Substitutions in a minibinder against a DUF4375 domain-containing protein

The binder covers a largely aromatic and aliphatic surface, edged with charged residues, on a DUF4375 domain-containing protein from Bacteroidota. The first helix of this 84-residue minibinder supplies most of the contacts.

Target: MNLLLPTHATSNLGIRLNLKLIVYLKDPEKVLKLNDSIYYTSWKDYFYNLLLHNYFFPDTAYELIGFTKDNDILYCIVQQVYVAITENTDLNQVKTFLTQNGFENNRNNDYISPELGIILEDLHDENVLTRNEILYFIDTVFYLTEKFWAEE

Starting binder: QFFFFTKIPDLKKHIRKVVRKQLKVWTKPFVEFLIEYARENGLSTDEAKELLALVDDLDDDSEEVEEMAEEAEEELEEIEEEAR

In silico complex, binder last:
């Protein structure tokens, strides 16, 4: 069973409790994602995460659809292109791409740009998909340090 | 497929400019949702405080933002009155 068509939904969106649920929309080339902000200090920080994704990976940019609250959990509803994979993602290719763009691999699948003050976490092969030899970052986790906000 | 970020001059400043502008675009419908939801269901104290912080961060003197801030303050006042 995949997360694109959850069978236990009580709303049009069918989302229950988890951060990374995906539901199928009328447009077969797009997916709807519902996310809460549970891993971020504030909704502002969570929005920065989504907006940094759109800045760095515009080919898989999130489109804001709206918001909903279900069982006391507040969700941000976004739409994103569906990426049909053609091969498994080579994490060495991901590392090469990111290091060429100034992100250093810290440990596991976590990256940091010390110059920018940007942290990019959890880039495993479920969050970076490969179609026709092209990498698509579909689920990114960004954090900002004080250096990002510092002038110069 | 290949994005070379190092070709953008003053990259950090450019990122901050773009995302701060877009934060306003995303924050507005969030504030509207919270106000509408609060009218029928109420907000938690933490949600109400975050709503006011987001409106304050917009730092925009447009009539629309001022109306949103006023509505958020009214909801917070109702929450505090009900807690008494």
């Amino acid at each position: 069973m995949n997360l694109l068509l959850p069978t236990h939904a009580t709303s049009n969106l069918g989302i229950r409790l988890n951060l990374k649920l995906i539901v199928y929309l009328k447009d077969p080339e797009k997916v709807l994602k519902l996310n809460d902000s549970i891993y971020y200090t504030s909704w502002k920080d969570y929005f920065y995460n989504l907006l940094l994704h759109n800045y760095f990976f515009p080919d898989t940019a999130y489109e804001l659809i709206g918001f909903t609250k279900d069982n006391d959990i507040l969700y941000c509803i976004v739409q994103q292109v569906y990426v049909a994979i053609t091969e498994n993602t080579d994490l060495n290719q991901v590392k090469t791409f990111l290091t060429q763009n100034g992100f250093e691999n810290n440990r596991n699948n976590d990256y940091i740009s010390p110059e920018l003050g940007i942290i990019l976490e959890d880039l495993h092969d479920e969050n970076v998909l490969t179609r026709n030899e092209i990498l698509y970052f579909i689920d990114t986790v960004f954090y900002l340090t004080e250096k990002f906000w510092a002038e110069e | 497929q290949f994005f070379f970020f190092t070709k953008i001059p003053d990259l950090k400043k450019h990122i901050r400019k773009v995302v701060r502008k877009q934060l306003k675009v995303w924050t507005k419908p969030f504030v509207e949702f919270l106000i509408e939801y609060a009218r029928e269901n109420g907000l938690s104290t933490d949600e109400a405080k975050e709503l006011l912080a987001l409106v304050d961060d917009l730092d925009d003197d447009s009539e629309e933002v001022e109306e949103m801030a006023e509505e958020a303050e009214e909801e917070l006042e109702e929450i505090e009155e009900e807690a008494r």

All structures are predicted, and each outcome reflects a computed score for the interface rather than a measurement. Every step makes substitutions in the template, the best binder so far.

1. Binder P9 makes no steady contact, R16 engages target F148, W149, A150 and E151, and W26 rests on target F47, L50, L51, Y62, L64 and V78. What do P9S, R16Q and W26Y do? Result: The modelled interface improves, and this becomes the template. Q16 keeps only F148 and Y26 loses Y62 and V78, while binder F2 gains target F56 and N101. No one substitution can be credited.

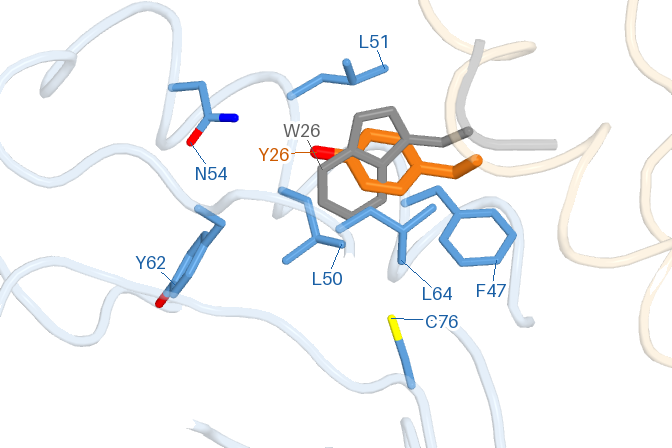
W26Y beside F47, L50, L51 and L64, with the old side chain gray, the new one orange and target residues blue. These views use one predicted model apiece and draw its polar contacts as dashes; the text follows the consensus of the predictions, so the two can differ.

2. Binder F3 has no steady partner, while F30 sits among target W43, F47, F67 and L74. How do F3L and F30D fare? Result: The design ranks far lower, and the binder cannot be placed reliably. Burying a carboxylate among hydrophobic residues is the likely cause.

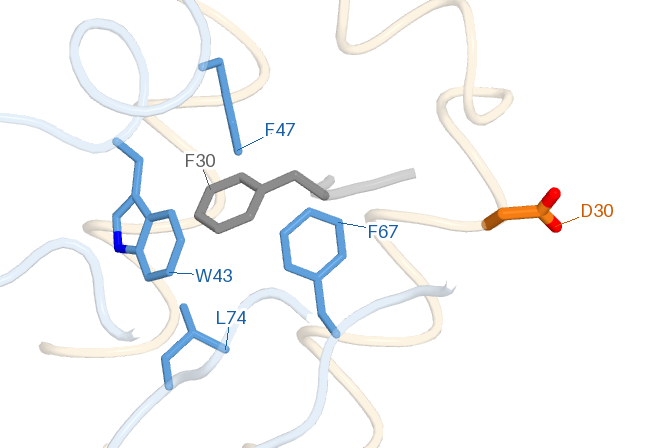
F30D, overlaid on the earlier pose, with target W43, F47, F67 and L74.

3. Binder F33 covers target F67, T68, K69 and L74, Y37 touches K69, and E47 lies near the like-charged target D72. What follows from F33K, Y37W and E47V? Result: This is expected to be a much weaker binder. The pose shifts, W37 keeps K69, and K33 retains only F67. Losing the ring probably outweighs any relief from charge repulsion.

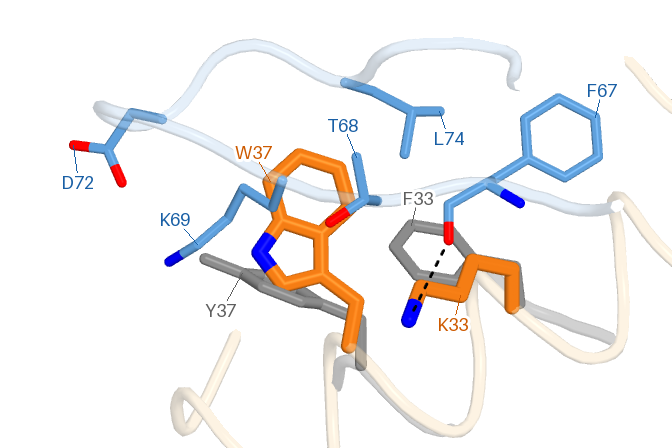
F33K and Y37W with target F67, T68, K69 and L74.

4. Binder I8 touches target E115 and L116, L11 touches target Y55 and L116, F33 covers its strand patch, and L58 makes a backbone hydrogen bond with target K44. What about I8E, L11R, F33L and L58G? Result: The modelled interface deteriorates sharply. E8 loses L116, R11 loses Y55, G58 loses K44, and L33 holds only F67, suggesting too little hydrophobic coverage.

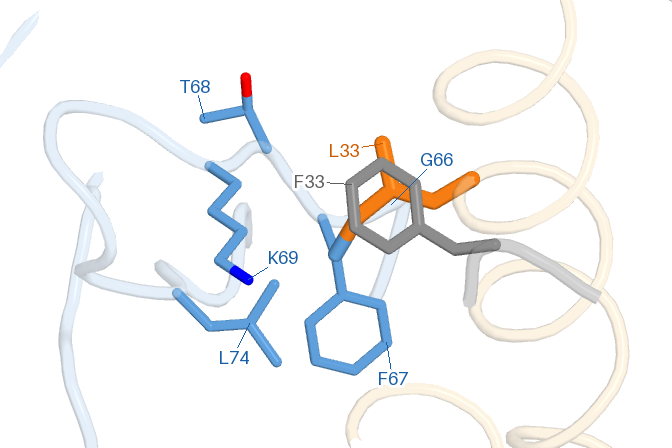
F33L with target F67, T68, K69 and L74.

5. Binder I15 nestles among target Y55, F56, L116 and F148, and Q16 hydrogen-bonds to the F148 backbone. How do I15W and Q16M compare? Result: The pair is predicted to be harmful. The pose shifts, both reach target W149, and the hydrogen bond disappears. Tryptophan may be too bulky for the isoleucine's site.

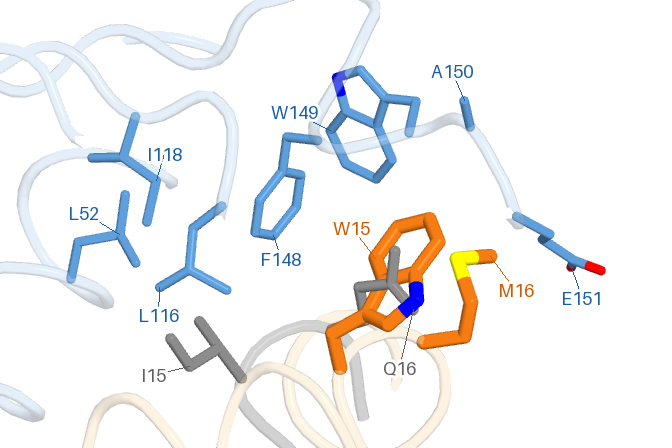
I15W and Q16M with target L116, F148 and W149.

6. Binder Q22 grazes target L51, L34 grazes target L74, and F30 fills its aromatic pocket. What do Q22V, F30L and L34V change? Result: The variant is inferior by the score. V22 rests against L51, but V34 loses contact and L30 reaches only target F67. Leucine probably underfills the pocket.

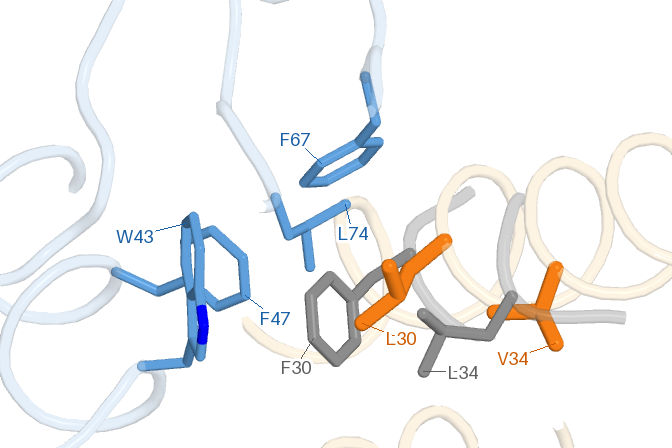
F30L and L34V with target W43, F47, F67 and L74.

7. Binder K12 lies across target L116 and F148, bonds to the K147 and A150 backbones and pairs with E152; binder D59 pairs with target K44. What happens with K12F and D59W? Result: They are predicted to be harmless, but the template stays. F12 keeps the packing and W59 makes a backbone bond with K44, so the lost salt bridges appear dispensable.

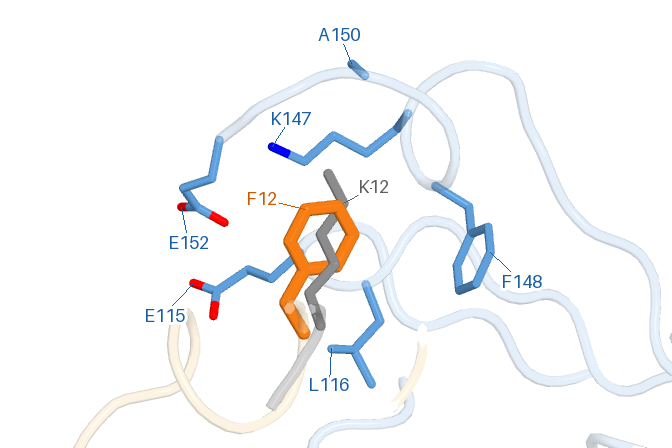
K12F with target L116, K147, F148 and E152.

8. Binder D57 brushes target K44, with which L58 makes a backbone bond. Where do D57E and L58M rank? Result: About level with the template, which is retained. E57 forms a salt bridge with K44 while M58 loses contact, possibly an even trade.

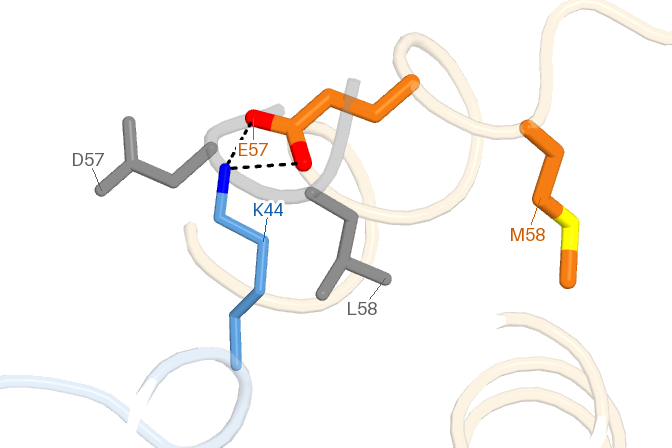
D57E and L58M near target K44, with the old binder overlaid on the new pose.

9. Binder Q1 skims target F56 and P58, I15 and Q16 meet target F148, and F30 occupies its pocket. What comes of Q1Y, I15W, Q16M and F30A? Result: The design ranks far lower, with no dependable binding pose. The drop exceeds that of step 5, plausibly because alanine leaves the aromatic pocket empty.

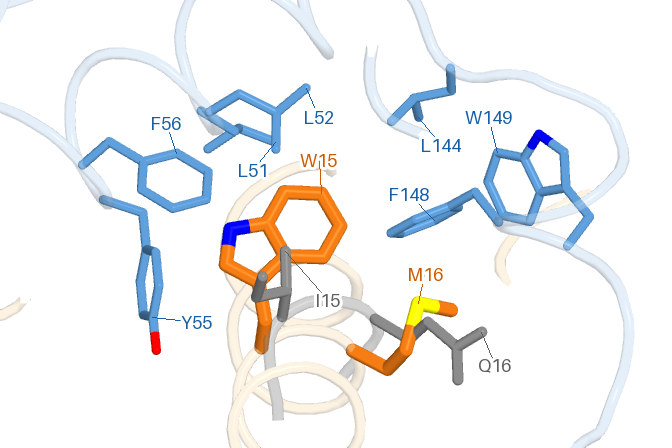
I15W and Q16M with target Y55, F56, F148 and W149.

10. Binder F2 touches target F56, N101 and F103, P29 touches target L64, Y37 touches target K69, and E70 has no steady partner. How do F2Y, P29M, Y37W and E70M fare? Result: The variant is superior by the score and becomes the template. Y2 disengages, M29 and W37 keep the same partners, and binder Q22 and D57 gain target L51 and S42, respectively. Other contacts vanish, leaving no clear explanation.

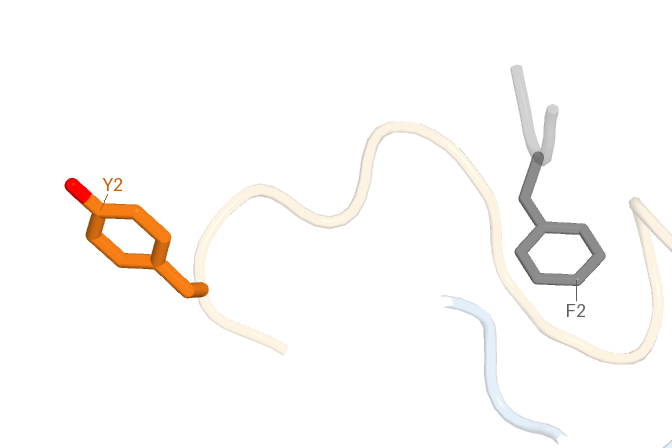
F2Y, with the old binder overlaid on the new pose and no target residue near enough to draw.

11. Binder I15 and V18 share target Y55, M29 touches target L64, and D57 touches target S42. What do I15M, V18M, M29W and D57Y do? Result: The modelled interface deteriorates greatly. M15 and W29 reach more residues and Y57 moves to target K44, but binder H14 loses its bond to Y55, and binder V19 and L23 leave target L51. The added bulk may unseat the helix.

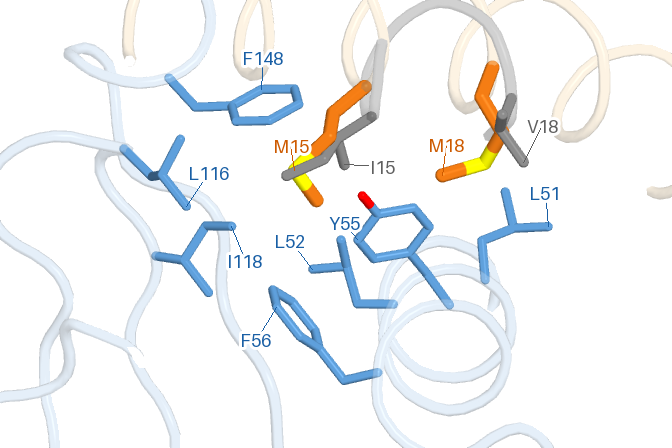
I15M and V18M with target Y55, F56, L116 and F148.

12. Binder I8 meets target E115 and L116, F33 covers its strand patch, and binder L51 grazes target K69. What about I8T, F33L and L51M? Result: A much weaker binder is expected. T8 adds a hydrogen bond to E115, but L33 touches only target G66, and binder F30 loses target W43 and F47. The ring at 33 may help seat its neighbour.

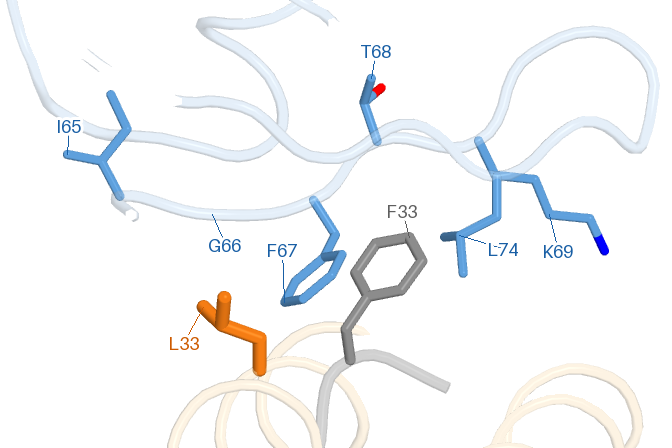
F33L with target G66, F67, T68 and L74.

13. Binder I8 and L11 share target L116, and I8 also meets E115. How do I8L and L11Y compare? Result: The ranking hardly moves, and the template stays. L8 contacts target F103 and L116, while Y11 only brushes target Y55. This end of the helix seems tolerant of such exchanges.

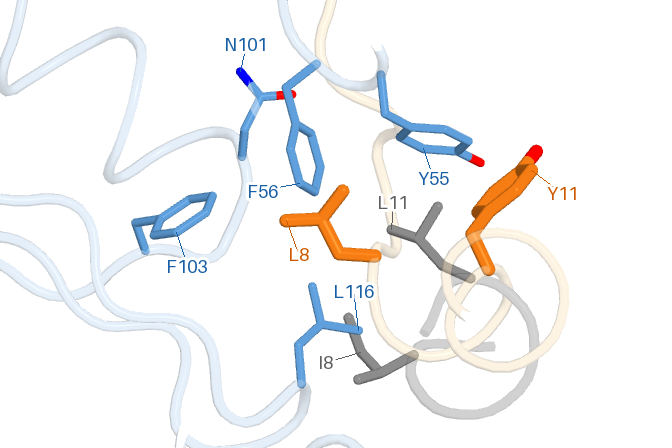
I8L and L11Y near target Y55, F103 and L116, with the old binder overlaid on the new pose.

14. Binder L23 lies against target F47, Y48 and L51, and W37 against target K69. What follows from L23F and W37Y? Result: The pair is predicted to be helpful and enters the template. F23 keeps those partners and adds target K44, the restored Y37 keeps K69, and binder L58 gains F47. A ring at 23 probably suits the aromatic surroundings, though its effect is not isolated.

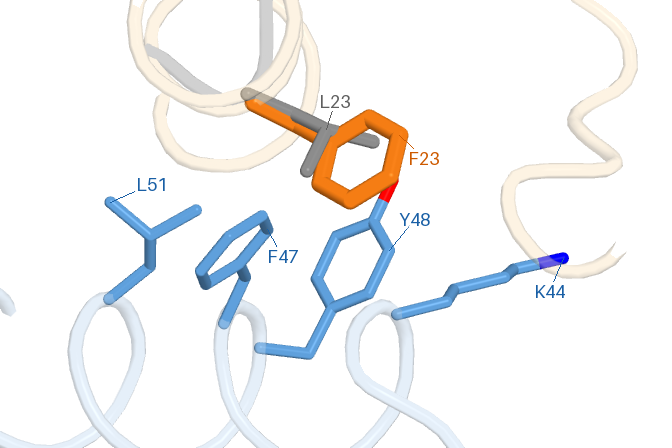
L23F with target K44, F47, Y48 and L51.

15. Binder I8 touches target E115 and L116, F33 covers its strand patch, and L34 skims target L74. Where do I8N, F33G and L34I rank? Result: Lower than the template. All three positions lose steady contact, so lost packing is the likely cause. The contacts do not explain why the drop is milder than in the steps containing F33L.

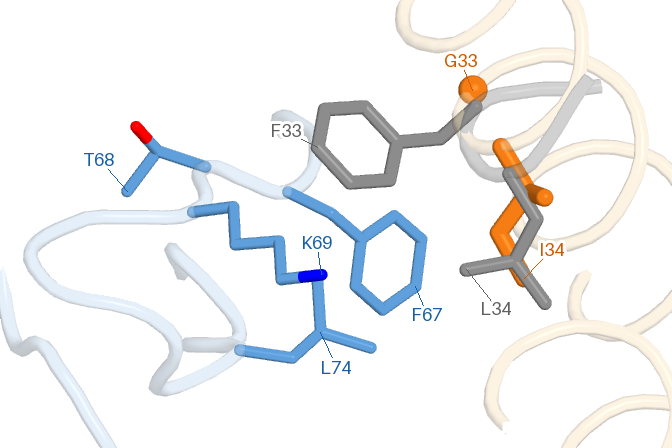
F33G and L34I with target F67, T68, K69 and L74.

16. Binder R20 touches target W149, while binder F23, F30 and L58 surround target F47. What happens with R20K, F23Y, F30E and L58I? Result: The variant is far inferior by the score. K20 and Y23 keep their partners, but I58 disengages and E30 loses target W43 and L74. As in step 2, an acid probably suits this pocket poorly.

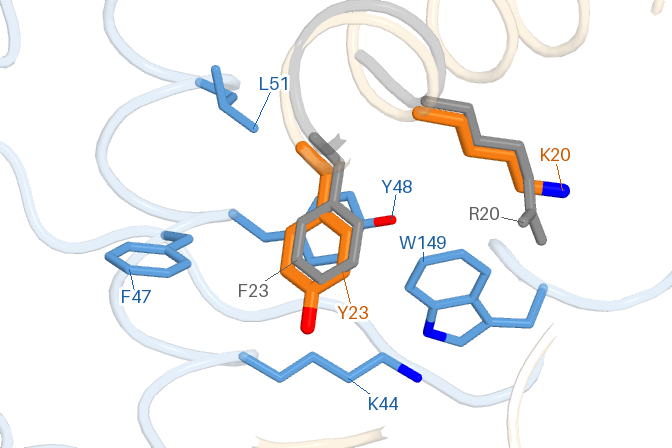
F23Y and R20K with target K44, F47, Y48 and W149.

17. Binder Q16 bonds to the backbone of target F148, and D57 rests on target S42. What do Q16S and D57F change? Result: They are predicted to be very harmful. Both new residues make only glancing contact. Serine seems too short to keep the hydrogen bond, and phenylalanine may be ill suited to the polar edge.

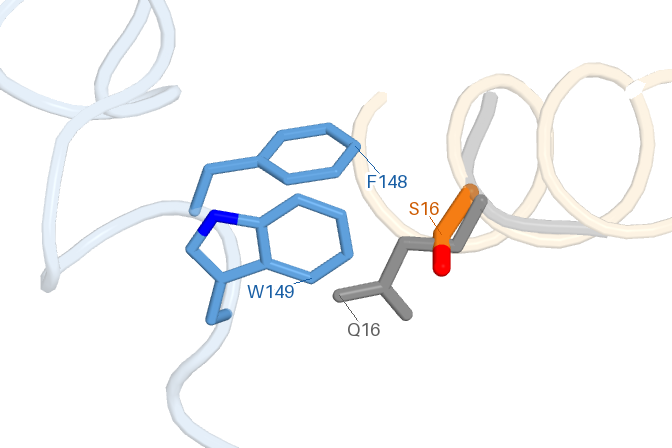
Q16S with target F148 and W149.

18. Binder H14 packs against and bonds to target Y55, while Q16, M29 and D59 meet target F148, L64 and K44, respectively. How do H14N, Q16R, M29P and D59E fare? Result: The design ranks far lower. R16 regains its original contacts and P29 keeps L64, but N14 retains only the hydrogen bond and E59 disengages. Lost packing on Y55 may contribute, though the contacts do not settle the cause.

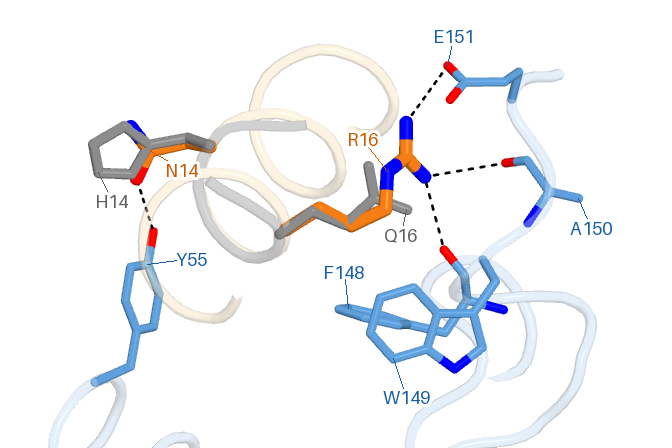
Q16R and H14N with target Y55, F148, W149 and E151.

19. Binder F23 and L58 share target K44 and F47, M29 touches target L64, and Y37 touches target K69. What comes of F23Y, M29D, Y37H and L58F? Result: This is expected to be a weaker binder. Y23 and H37 keep their partners and F58 adds target W43, but D29 scarcely reaches L64. A charge beside that leucine is a plausible cost.

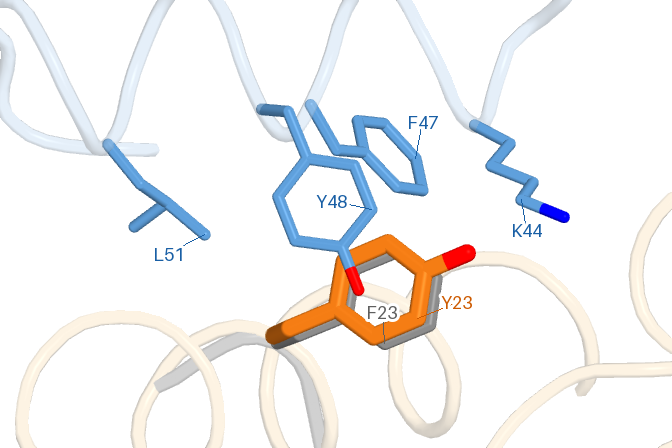
F23Y with target K44, F47, Y48 and L51.

The best design comes from step 14 and carries F2Y, P9S, R16Q, L23F, W26Y, P29M and E70M. It ranks far above the start, and its interface is confidently predicted.

Final binder: QYFFFTKISDLKKHIQKVVRKQFKVYTKMFVEFLIEYARENGLSTDEAKELLALVDDLDDDSEEVEEMAMEAEEELEEIEEEAR

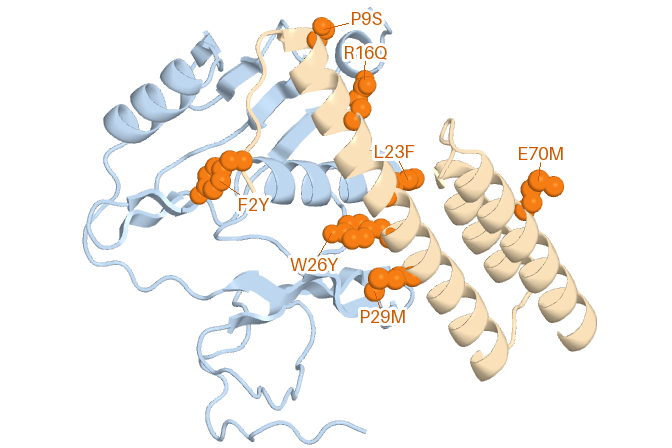
The final complex, with the target pale blue, the binder pale orange and side chains that differ from the start as orange spheres.

The predictions favor a continuous hydrophobic face along the binder's first helix, although grouped substitutions make each preference an inference. The clearest is for phenylalanine at 30, among target W43, F47, F67 and L74, and at 33, over target F67 to K69: every design replacing either ranks lower, even with leucine. They also favor F23, Y26 and M29 along target F47, L51 and L64, a compact I15 between target Y55 and F148, and hydrogen bonds to those two residues from H14 and Q16.

Binder positions 8, 11 and 12 accept some hydrophobic or aromatic alternatives, and extra salt bridges bring no evident gain. The changes to avoid appear to be acids at 29 or 30, loss of the ring at 30 or 33, bulkier or longer side chains at 15, a very short one at 16, and aromatics at 57.